Biochemist: The target is the chemotaxis protein CheY from Magnetobacterium: MKDRPYTILLVEDDEDDYLLFSEAIAETNITHEVIWVRDGEAVMQYISDEHRPDLIILDLNMPAVDGRDVLRQIKSDPLFLTIPVVVMTTSGADEDIDFCYSMGANSYIKKPDSFSNLLNTVKLIGSYWLDTVELPRGKYVNEGV

The starting minibinder is: QRPRFRFRARFLERNAEPAEELLRQNPEFRRAYEASDEDGRIRILSEEAFPEIRAQKAARRAQ

Folding the sequences together gives this model.
């Protein structure tokens, strides 16, 4: 039983997009916490065994670290690969979409071009991942093999 | 005021230069904007400025 707010790790360098995401999620009535990290090194520091998010929202376009490398790192680690990763980015390039799905992204969303549509898209993400689906239970322990 | 409305105003404050430029470059839009009440102005401008600001940020990252 989850006794704490849902933890959303938002990997996004743009403060306007962080603020918009936070506002949209706050409208969902889902008990949550948004953890904002602005570069890939901070992602790997946060997602240690003691700081495990329920959902990762990942922008590919960050000045310091390529979000594609962040996705690869998350999905290459058996401890983290089951955490749902929703890519949300401005790129609509087929190569980026295909790459992210091949690396194990759970969805790929091109950021809408309108303020209102972006708010609505974030609310849809919250409703689906935090209120509709069952999330991974986290650590598996095989004590009685 | 409603939280979504205040957020739009903050977005415009943080992006004042491109928002003001949009008004300067588009006289028909500026007339419609100026005919609106204060709440309508904030909503209309945040919607119209958003895609241009987003596109400028994306173009800089593609460099």
């Amino acid at each position: 039983m989850k006794d704490r707010p849902y933890t959303i790790l938002l990997v996004e360098d743009d403060e306007d997009d962080y603020l918009l995401f936070s506002e949209a999620i706050a409208e969902t009535n889902i008990t949550h916490e948004v953890i904002w990290v602005r570069d890939g090194e901070a992602v790997m520091q946060y997602i240690s065994d003691e700081h495990r998010p329920d959902l990762i929202i990942l922008d590919l376009n960050m000045p310091a670290v390529d979000g594609r490398d962040v996705l690869r790192q998350i999905k290459s680690d058996p401890l983290f690969l089951t955490i749902p990763v929703v890519v949300m980015t401005t790129s609509g390039a087929d190569e980026d979409i295909d790459f992210c799905y091949s690396m194990g992204a759970n969805s790929y969303i091109k950021k809408p071009d309108s303020f209102s549509n972006l708010l609505n898209t974030v609310k849809l993400i919250g409703s689906y991942w935090l209120d509709t689906v069952e999330l991974p239970r986290g650590k598996y322990v095989n004590e009685g093999v | 005021q409603r939280p979504r409305f205040r957020f739009r105003a903050r977005f415009l404050e943080r992006n004042a230069e491109p928002a003001e430029e949009l008004l300067r470059q588009n006289p028909e839009f500026r007339r419609a904007y100026e005919a609106s009440d204060e709440d309508g102005r904030i909503r209309i401008l945040s919607e119209e400025a958003f895609p241009e600001i987003r596109a400028q940020k994306a173009a800089r990252r593609a460099q």

Structural biologist: Every structure here, and every gain, loss or tie, is a computational estimate rather than a measurement.

Biochemist: The first trial mutates the binder's phenylalanine 7 to leucine and proline 51 to alanine. What happens?

Structural biologist: Phe7, in helix 1, rests against the target's Leu19, Leu20, Glu23 and Phe115, while Pro51, in helix 4, touches its Asp113. The variant outperforms the start in silico and becomes the incumbent. Leu7 trades Leu19 for Leu119, and Ala51 still meets Asp113. Leucine may fit this largely hydrophobic patch better, though neither mutation is tested alone.

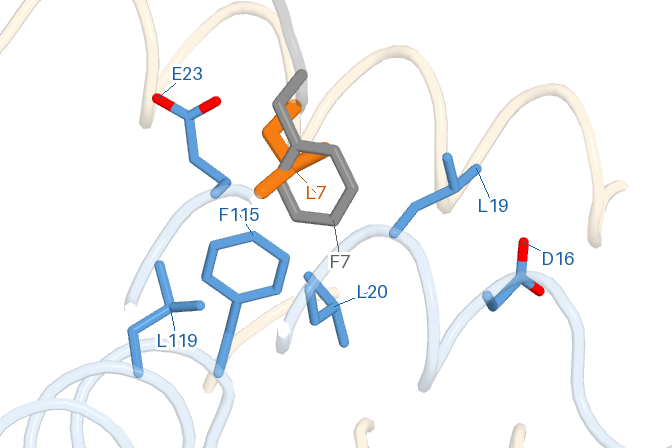
Phenylalanine 7 to leucine near the target's Leu20, Phe115 and Leu119, with the old side chain gray, the new one orange and target residues blue. Each close-up shows one of several predicted models, with close polar atoms joined by dashes; the text goes by what most predictions agree on, which may be fewer bonds.

Biochemist: What about arginine 54 to lysine with arginine 61 to phenylalanine?

Structural biologist: These helix 4 arginines form salt bridges with the target, Arg54 to Asp17, close to the like-charged Lys111, and Arg61 to Asp13. The pair underperforms badly in silico, with no reliable placement on CheY. Phenylalanine cannot pair with aspartate, and lysine, though positive, may lack arginine's reach.

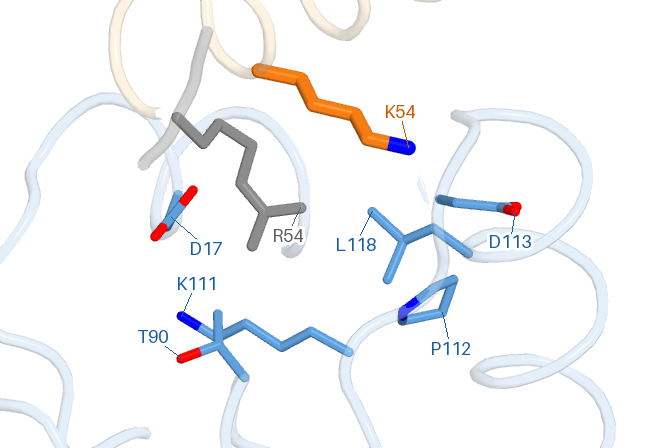
Arginine 54 to lysine, near the target's Asp17 and Lys111.

Biochemist: And phenylalanine 5 to leucine, alanine 49 to glycine and alanine 51 back to proline?

Structural biologist: Only Ala51 has a steady target contact, with Asp113. This variant outperforms the incumbent in silico by a wide margin and replaces it. Leu5 and Gly49 stay off the target, and Pro51 only grazes Asp113. Elsewhere, the binder's Arg10 gains a salt bridge to CheY's Glu23, while its Ser46 loses a backbone hydrogen bond to CheY's Phe115. The helices may settle differently, but the mutated residues' contacts don't explain the gain.

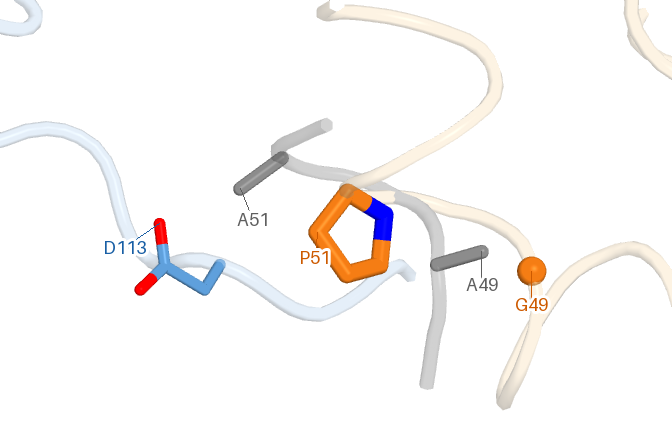
Alanine 51 to proline and alanine 49 to glycine, with the target's Asp113.

Biochemist: Next come arginine 8 to asparagine, arginine 14 to leucine and lysine 57 to phenylalanine.

Structural biologist: In helix 1, Arg8 lies against the target's Phe115 and hydrogen-bonds to Ser116, while Arg14 touches Leu19 and pairs with Glu15 and Asp16. Lys57, in helix 4, pairs with CheY's Asp14 and Asp16. In silico the variant underperforms severely. No dependable complex emerges, plausibly because so much positive charge is withdrawn from an acidic surface.

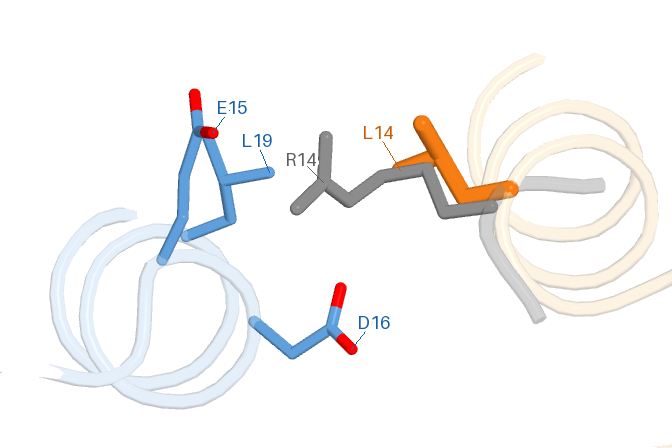
Arginine 14 to leucine, overlaid on the earlier pose beside the target's Glu15, Asp16 and Leu19.

Biochemist: How about arginine 4 to leucine, asparagine 15 to phenylalanine and alanine 59 to arginine?

Structural biologist: Arg4, in helix 1, pairs with the target's Glu27, hydrogen-bonds to Asn120 and leans on Leu119, near the positive Lys123. Asn15, in a loop, hydrogen-bonds to CheY's Asp16; Ala59 has no steady partner. The combination greatly underperforms in silico, and its position is uncertain. Hydrophobic side chains at 4 and 15 cannot supply those polar bonds, which may be the cost.

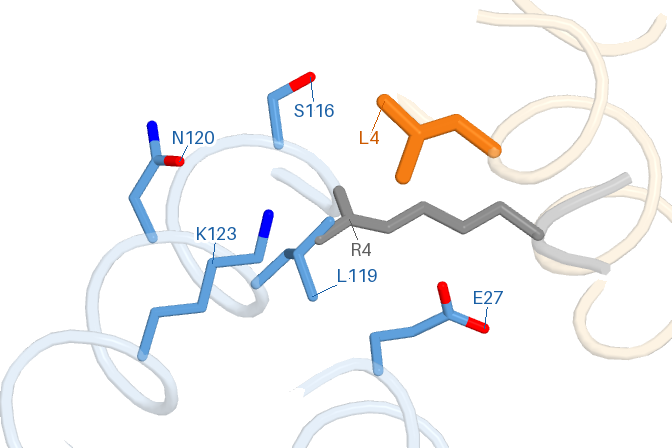
Arginine 4 to leucine, near the target's Glu27, Leu119, Asn120 and Lys123.

Biochemist: Take arginine 4 to isoleucine, leucine 7 to methionine and arginine 8 to tyrosine.

Structural biologist: Arg4 reaches the target's Glu27, Leu119 and Asn120; Leu7 its Leu20, Glu23, Phe115 and Leu119; and Arg8 its Phe115 and Ser116. The result underperforms heavily in silico. Ile4 keeps only Leu119, Tyr8 only Phe115, and Met7 swaps Leu20 for Glu27. The binder's Phe50 also leaves Leu20. The remaining packing apparently cannot compensate for the lost polar bonds.

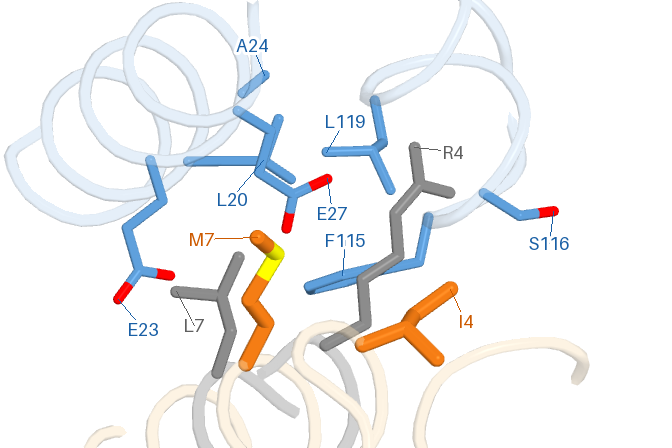
Leucine 7 to methionine and arginine 4 to isoleucine, near the target's Leu20, Glu27, Phe115 and Leu119.

Biochemist: What of leucine 7 to tyrosine, phenylalanine 11 to arginine and proline 51 to histidine?

Structural biologist: Leu7 occupies the patch around the target's Leu20 and Phe115, Phe11 in helix 1 lies against its Asp16, and Pro51 brushes its Asp113. This set underperforms by a long way in silico, without a trustworthy pose. Tyrosine may crowd the patch, and Arg11, despite the nearby acid, may pack less well than a ring.

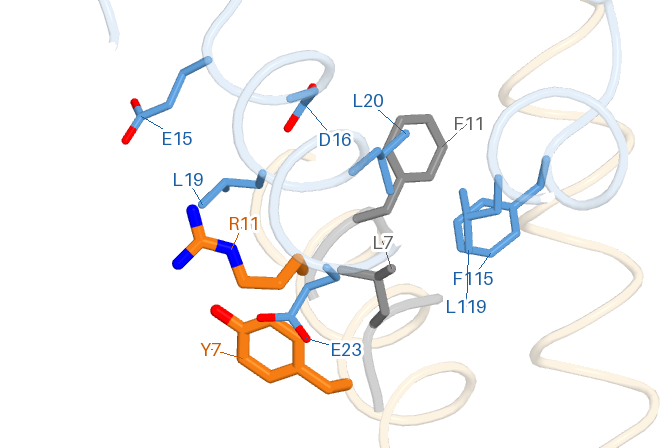
Leucine 7 to tyrosine and phenylalanine 11 to arginine, overlaid on the earlier pose near the target's Asp16, Leu20 and Phe115.

Biochemist: And asparagine 15 to aspartate with glutamate 47 to tyrosine?

Structural biologist: Asn15 bonds to the target's Asp16. Glu47, in helix 4, hydrogen-bonds to CheY's Ser114 and to the side chain and backbone of Ser116, where a target helix begins. In silico the pair sharply underperforms, and no convincing arrangement appears. Asp15 would probably repel Asp16, and tyrosine lacks the carboxylate that suits the start of a helix.

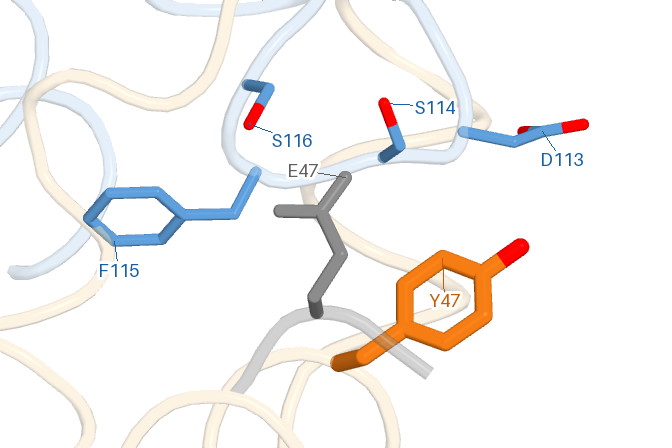
Glutamate 47 to tyrosine, overlaid on the earlier pose near the target's Ser114 and Ser116.

Biochemist: Suppose we change glutamate 47 to histidine and arginine 61 to leucine.

Structural biologist: Glu47 holds the target's Ser114 and Ser116, and in this incumbent Arg61 pairs with both Asp13 and Asp14. The variant markedly underperforms in silico. His47 finds no steady partner, and Leu61 merely skims CheY's Asp13 and Pro63. Losing polar anchors at both sites is the likely reason.

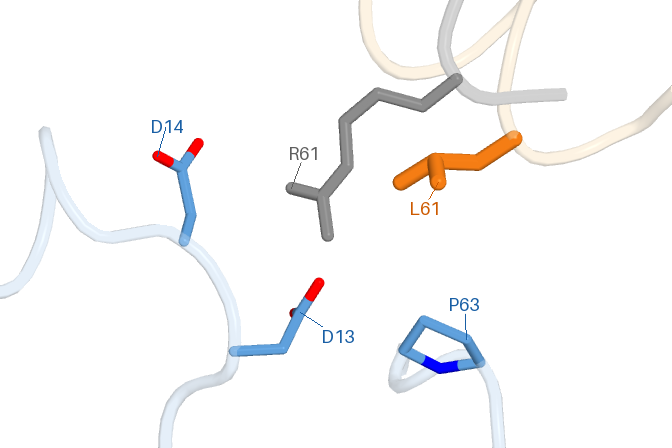
Arginine 61 to leucine, near the target's Asp13, Asp14 and Pro63.

Biochemist: Now arginine 10 to glutamine, arginine 54 to histidine and lysine 57 to glycine?

Structural biologist: Each forms salt bridges with the target: Arg10, in helix 1, to Glu23, Arg54 to Asp17, and Lys57 to Asp14 and Asp16. Together the mutations underperform drastically in silico. The binder cannot be placed with confidence, presumably because it no longer complements those acids; glycine may also loosen helix 4.

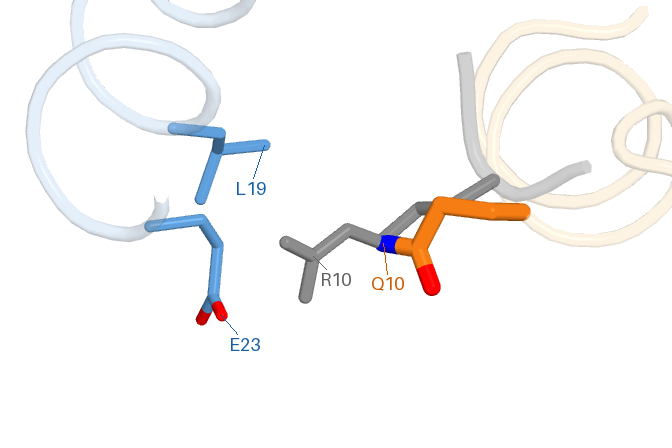
Arginine 10 to glutamine, overlaid on the earlier pose near the target's Leu19 and Glu23.

Biochemist: How do leucine 7 to methionine and glutamate 47 to aspartate fare?

Structural biologist: Leu7's target contacts include Leu20, and Glu47 spans Ser114 and Ser116. Conservative as it is, the pair substantially underperforms in silico. Met7 again misses Leu20, and the shorter Asp47 keeps Ser116 but loses Ser114. The binder's Phe11 gains contact with CheY's Phe115. Shape and reach seem to matter beyond chemical class, though either mutation could dominate.

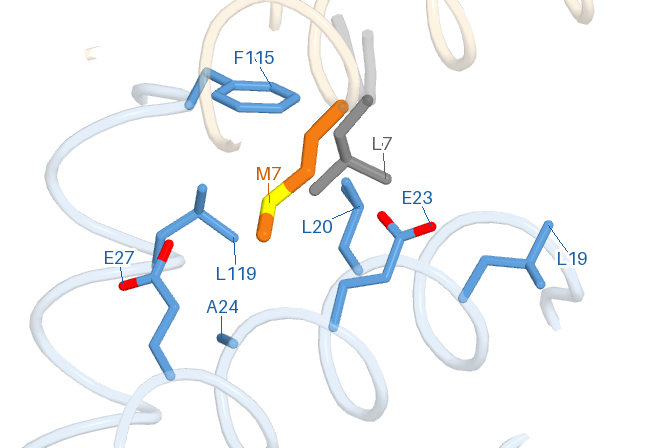
Leucine 7 to methionine, near the target's Leu20, Glu23, Phe115 and Leu119.

Biochemist: Consider leucine 7 to asparagine, serine 36 to alanine and arginine 54 to glutamine.

Structural biologist: Leu7 covers the target's hydrophobic patch, Arg54 pairs with its Asp17, and Ser36, in a binder loop, has no steady contact. Here the design underperforms badly in silico and has no well-defined pose. A polar amide probably suits that patch poorly, and glutamine cannot form the salt bridge.

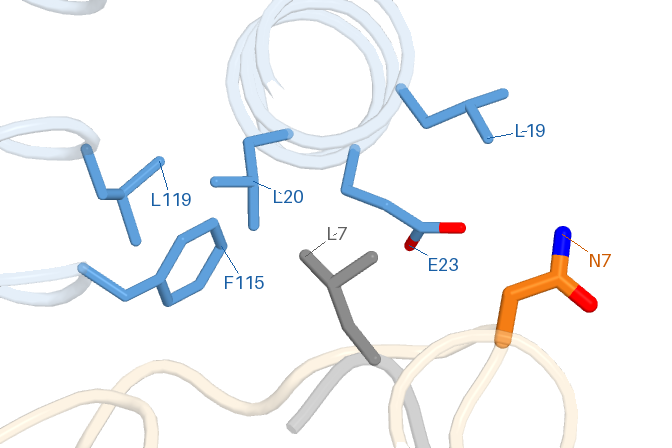
Leucine 7 to asparagine, near the target's Leu20, Phe115 and Leu119.

Biochemist: What follows from leucine 7 to tyrosine, arginine 14 to asparagine and glutamate 47 to isoleucine?

Structural biologist: On the target, Leu7 reaches Leu119, Arg14 pairs with Glu15 and Asp16, and Glu47 bonds to Ser114 and Ser116. The trio underperforms steeply in silico. The binder shifts: Tyr7 meets CheY's Leu19, Leu20 and Phe115, Asn14 hydrogen-bonds to Glu15 and Asp16, and Ile47 only touches Phe115. The binder's Arg4 loses its hold on Leu119 and Asn120, suggesting poorer anchoring overall.

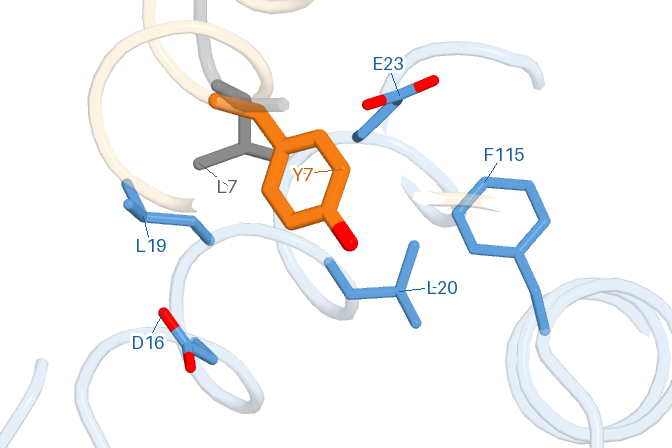
Leucine 7 to tyrosine, with the old binder overlaid on the new pose, near the target's Leu19, Leu20 and Phe115.

Biochemist: And arginine 10 to lysine, phenylalanine 11 to tyrosine and phenylalanine 50 to lysine?

Structural biologist: Arg10 pairs with the target's Glu23, and Phe11 touches its Asp16. Phe50, in helix 4, nestles among CheY's Leu20, Asp113, Ser114, Phe115 and Leu118. In silico this variant greatly underperforms. Lys10 loses Glu23, and Tyr11 adds Phe115. Lys50 gains a salt bridge to Asp17 but retains only Phe115 from the pocket, probably a poor exchange for a buried ring.

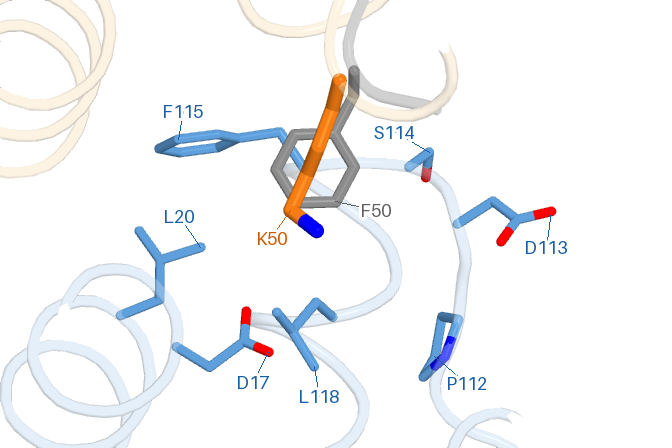
Phenylalanine 50 to lysine, near the target's Asp17, Leu20, Phe115 and Leu118.

Biochemist: Then asparagine 15 to proline, glutamate 47 to alanine and lysine 57 to alanine?

Structural biologist: Asn15 and Lys57 both engage the target's Asp16, Lys57 also its Asp14, and Glu47 its Ser114 and Ser116. The design underperforms severely in silico, leaving its placement unresolved. None of the new side chains can hydrogen-bond, a likely explanation.

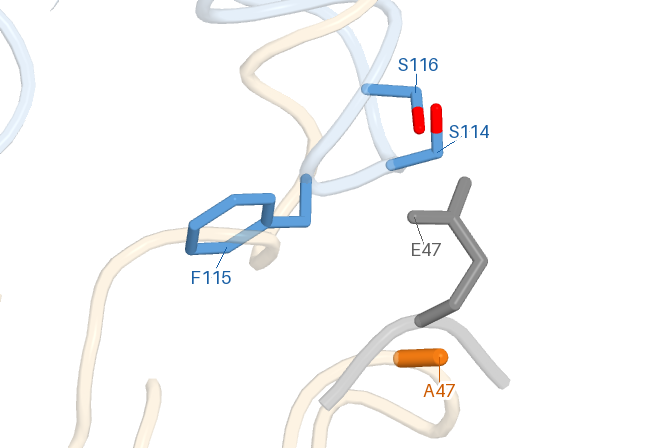
Glutamate 47 to alanine, overlaid on the earlier pose near the target's Ser114, Phe115 and Ser116.

Biochemist: What about glutamate 47 to aspartate with phenylalanine 50 to valine?

Structural biologist: These helix 4 neighbors grip the same region of CheY, Glu47 at the serines and Phe50 by Leu20, Phe115 and Leu118. Shortening both underperforms heavily in silico, and no credible pose results. Valine probably underfills the pocket, while aspartate again has less reach.

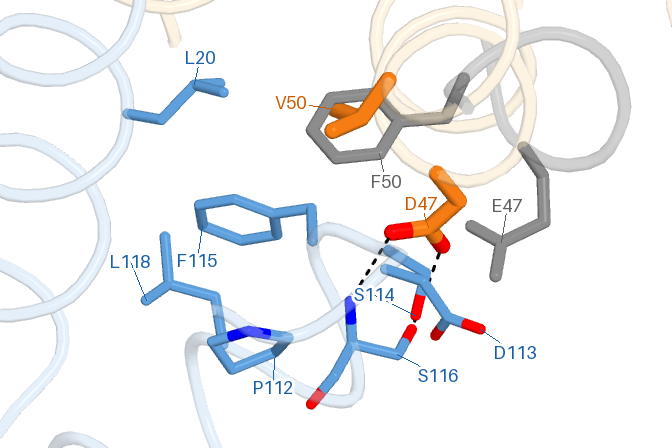
Phenylalanine 50 to valine and glutamate 47 to aspartate, near the target's Leu20, Phe115, Ser116 and Leu118.

Biochemist: How about arginine 8 to glutamate, proline 51 to alanine and lysine 57 to phenylalanine?

Structural biologist: Arg8 meets the target's Phe115 and Ser116, Pro51 grazes Asp113, and Lys57 pairs with Asp14 and Asp16. In silico the set underperforms by a wide margin, with no reliable docking. Ala51 appears in an earlier incumbent, so suspicion falls more on the charge reversal at 8 and the loss of Lys57.

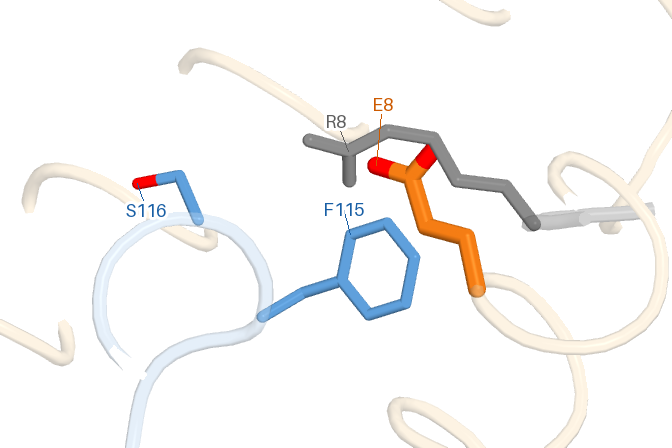
Arginine 8 to glutamate, near the target's Phe115 and Ser116.

Biochemist: And serine 46 to tyrosine with arginine 61 to valine?

Structural biologist: Ser46, in helix 4, hardly reaches the target's Phe115; Arg61 pairs with its Asp13 and Asp14. The pair sharply underperforms in silico. The binder moves, Tyr46 lodges among CheY's Leu20, Phe115 and Leu118 and hydrogen-bonds to the Pro112 backbone, and Val61 has no steady contact. Tyrosine seems to compete for the pocket used by the binder's Phe50, displacing other anchors.

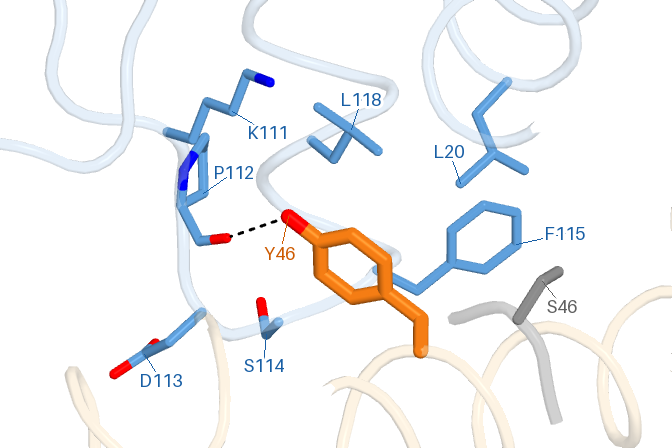
Serine 46 to tyrosine, with the old binder overlaid on the new pose, near the target's Leu20, Pro112, Phe115 and Leu118.

Biochemist: Which design is best overall?

Structural biologist: The incumbent from the third trial, which far outperforms the start in silico and has a confidently predicted interface. It carries phenylalanine 5 to leucine, phenylalanine 7 to leucine and alanine 49 to glycine: QRPRLRLRARFLERNAEPAEELLRQNPEFRRAYEASDEDGRIRILSEEGFPEIRAQKAARRAQ

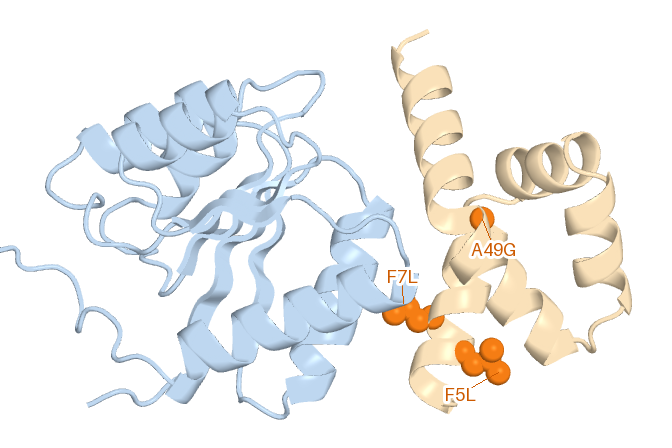
The final complex, with the target pale blue, the binder pale orange and side chains that differ from the start as orange spheres.

Biochemist: So what does this target want from a binder?

Structural biologist: The predictions favor a hydrophobic center, with the binder's Leu7 and Phe50 against the target's Leu20, Phe115 and neighboring leucines. They favor a full-length glutamate at binder position 47 for CheY's Ser114 and Ser116, with Arg8 also reaching Ser116. Around these, long positive side chains at 4, 10, 14, 54, 57 and 61 meet the target's acids, while the binder's Phe11 and Asn15 contact Asp16.

They disfavor stripping those charges, shortening Glu47, putting small or charged residues at 50 or polar ones at 7, and adding bulk at 46. Since every trial combines mutations, these preferences remain inferences about individual positions.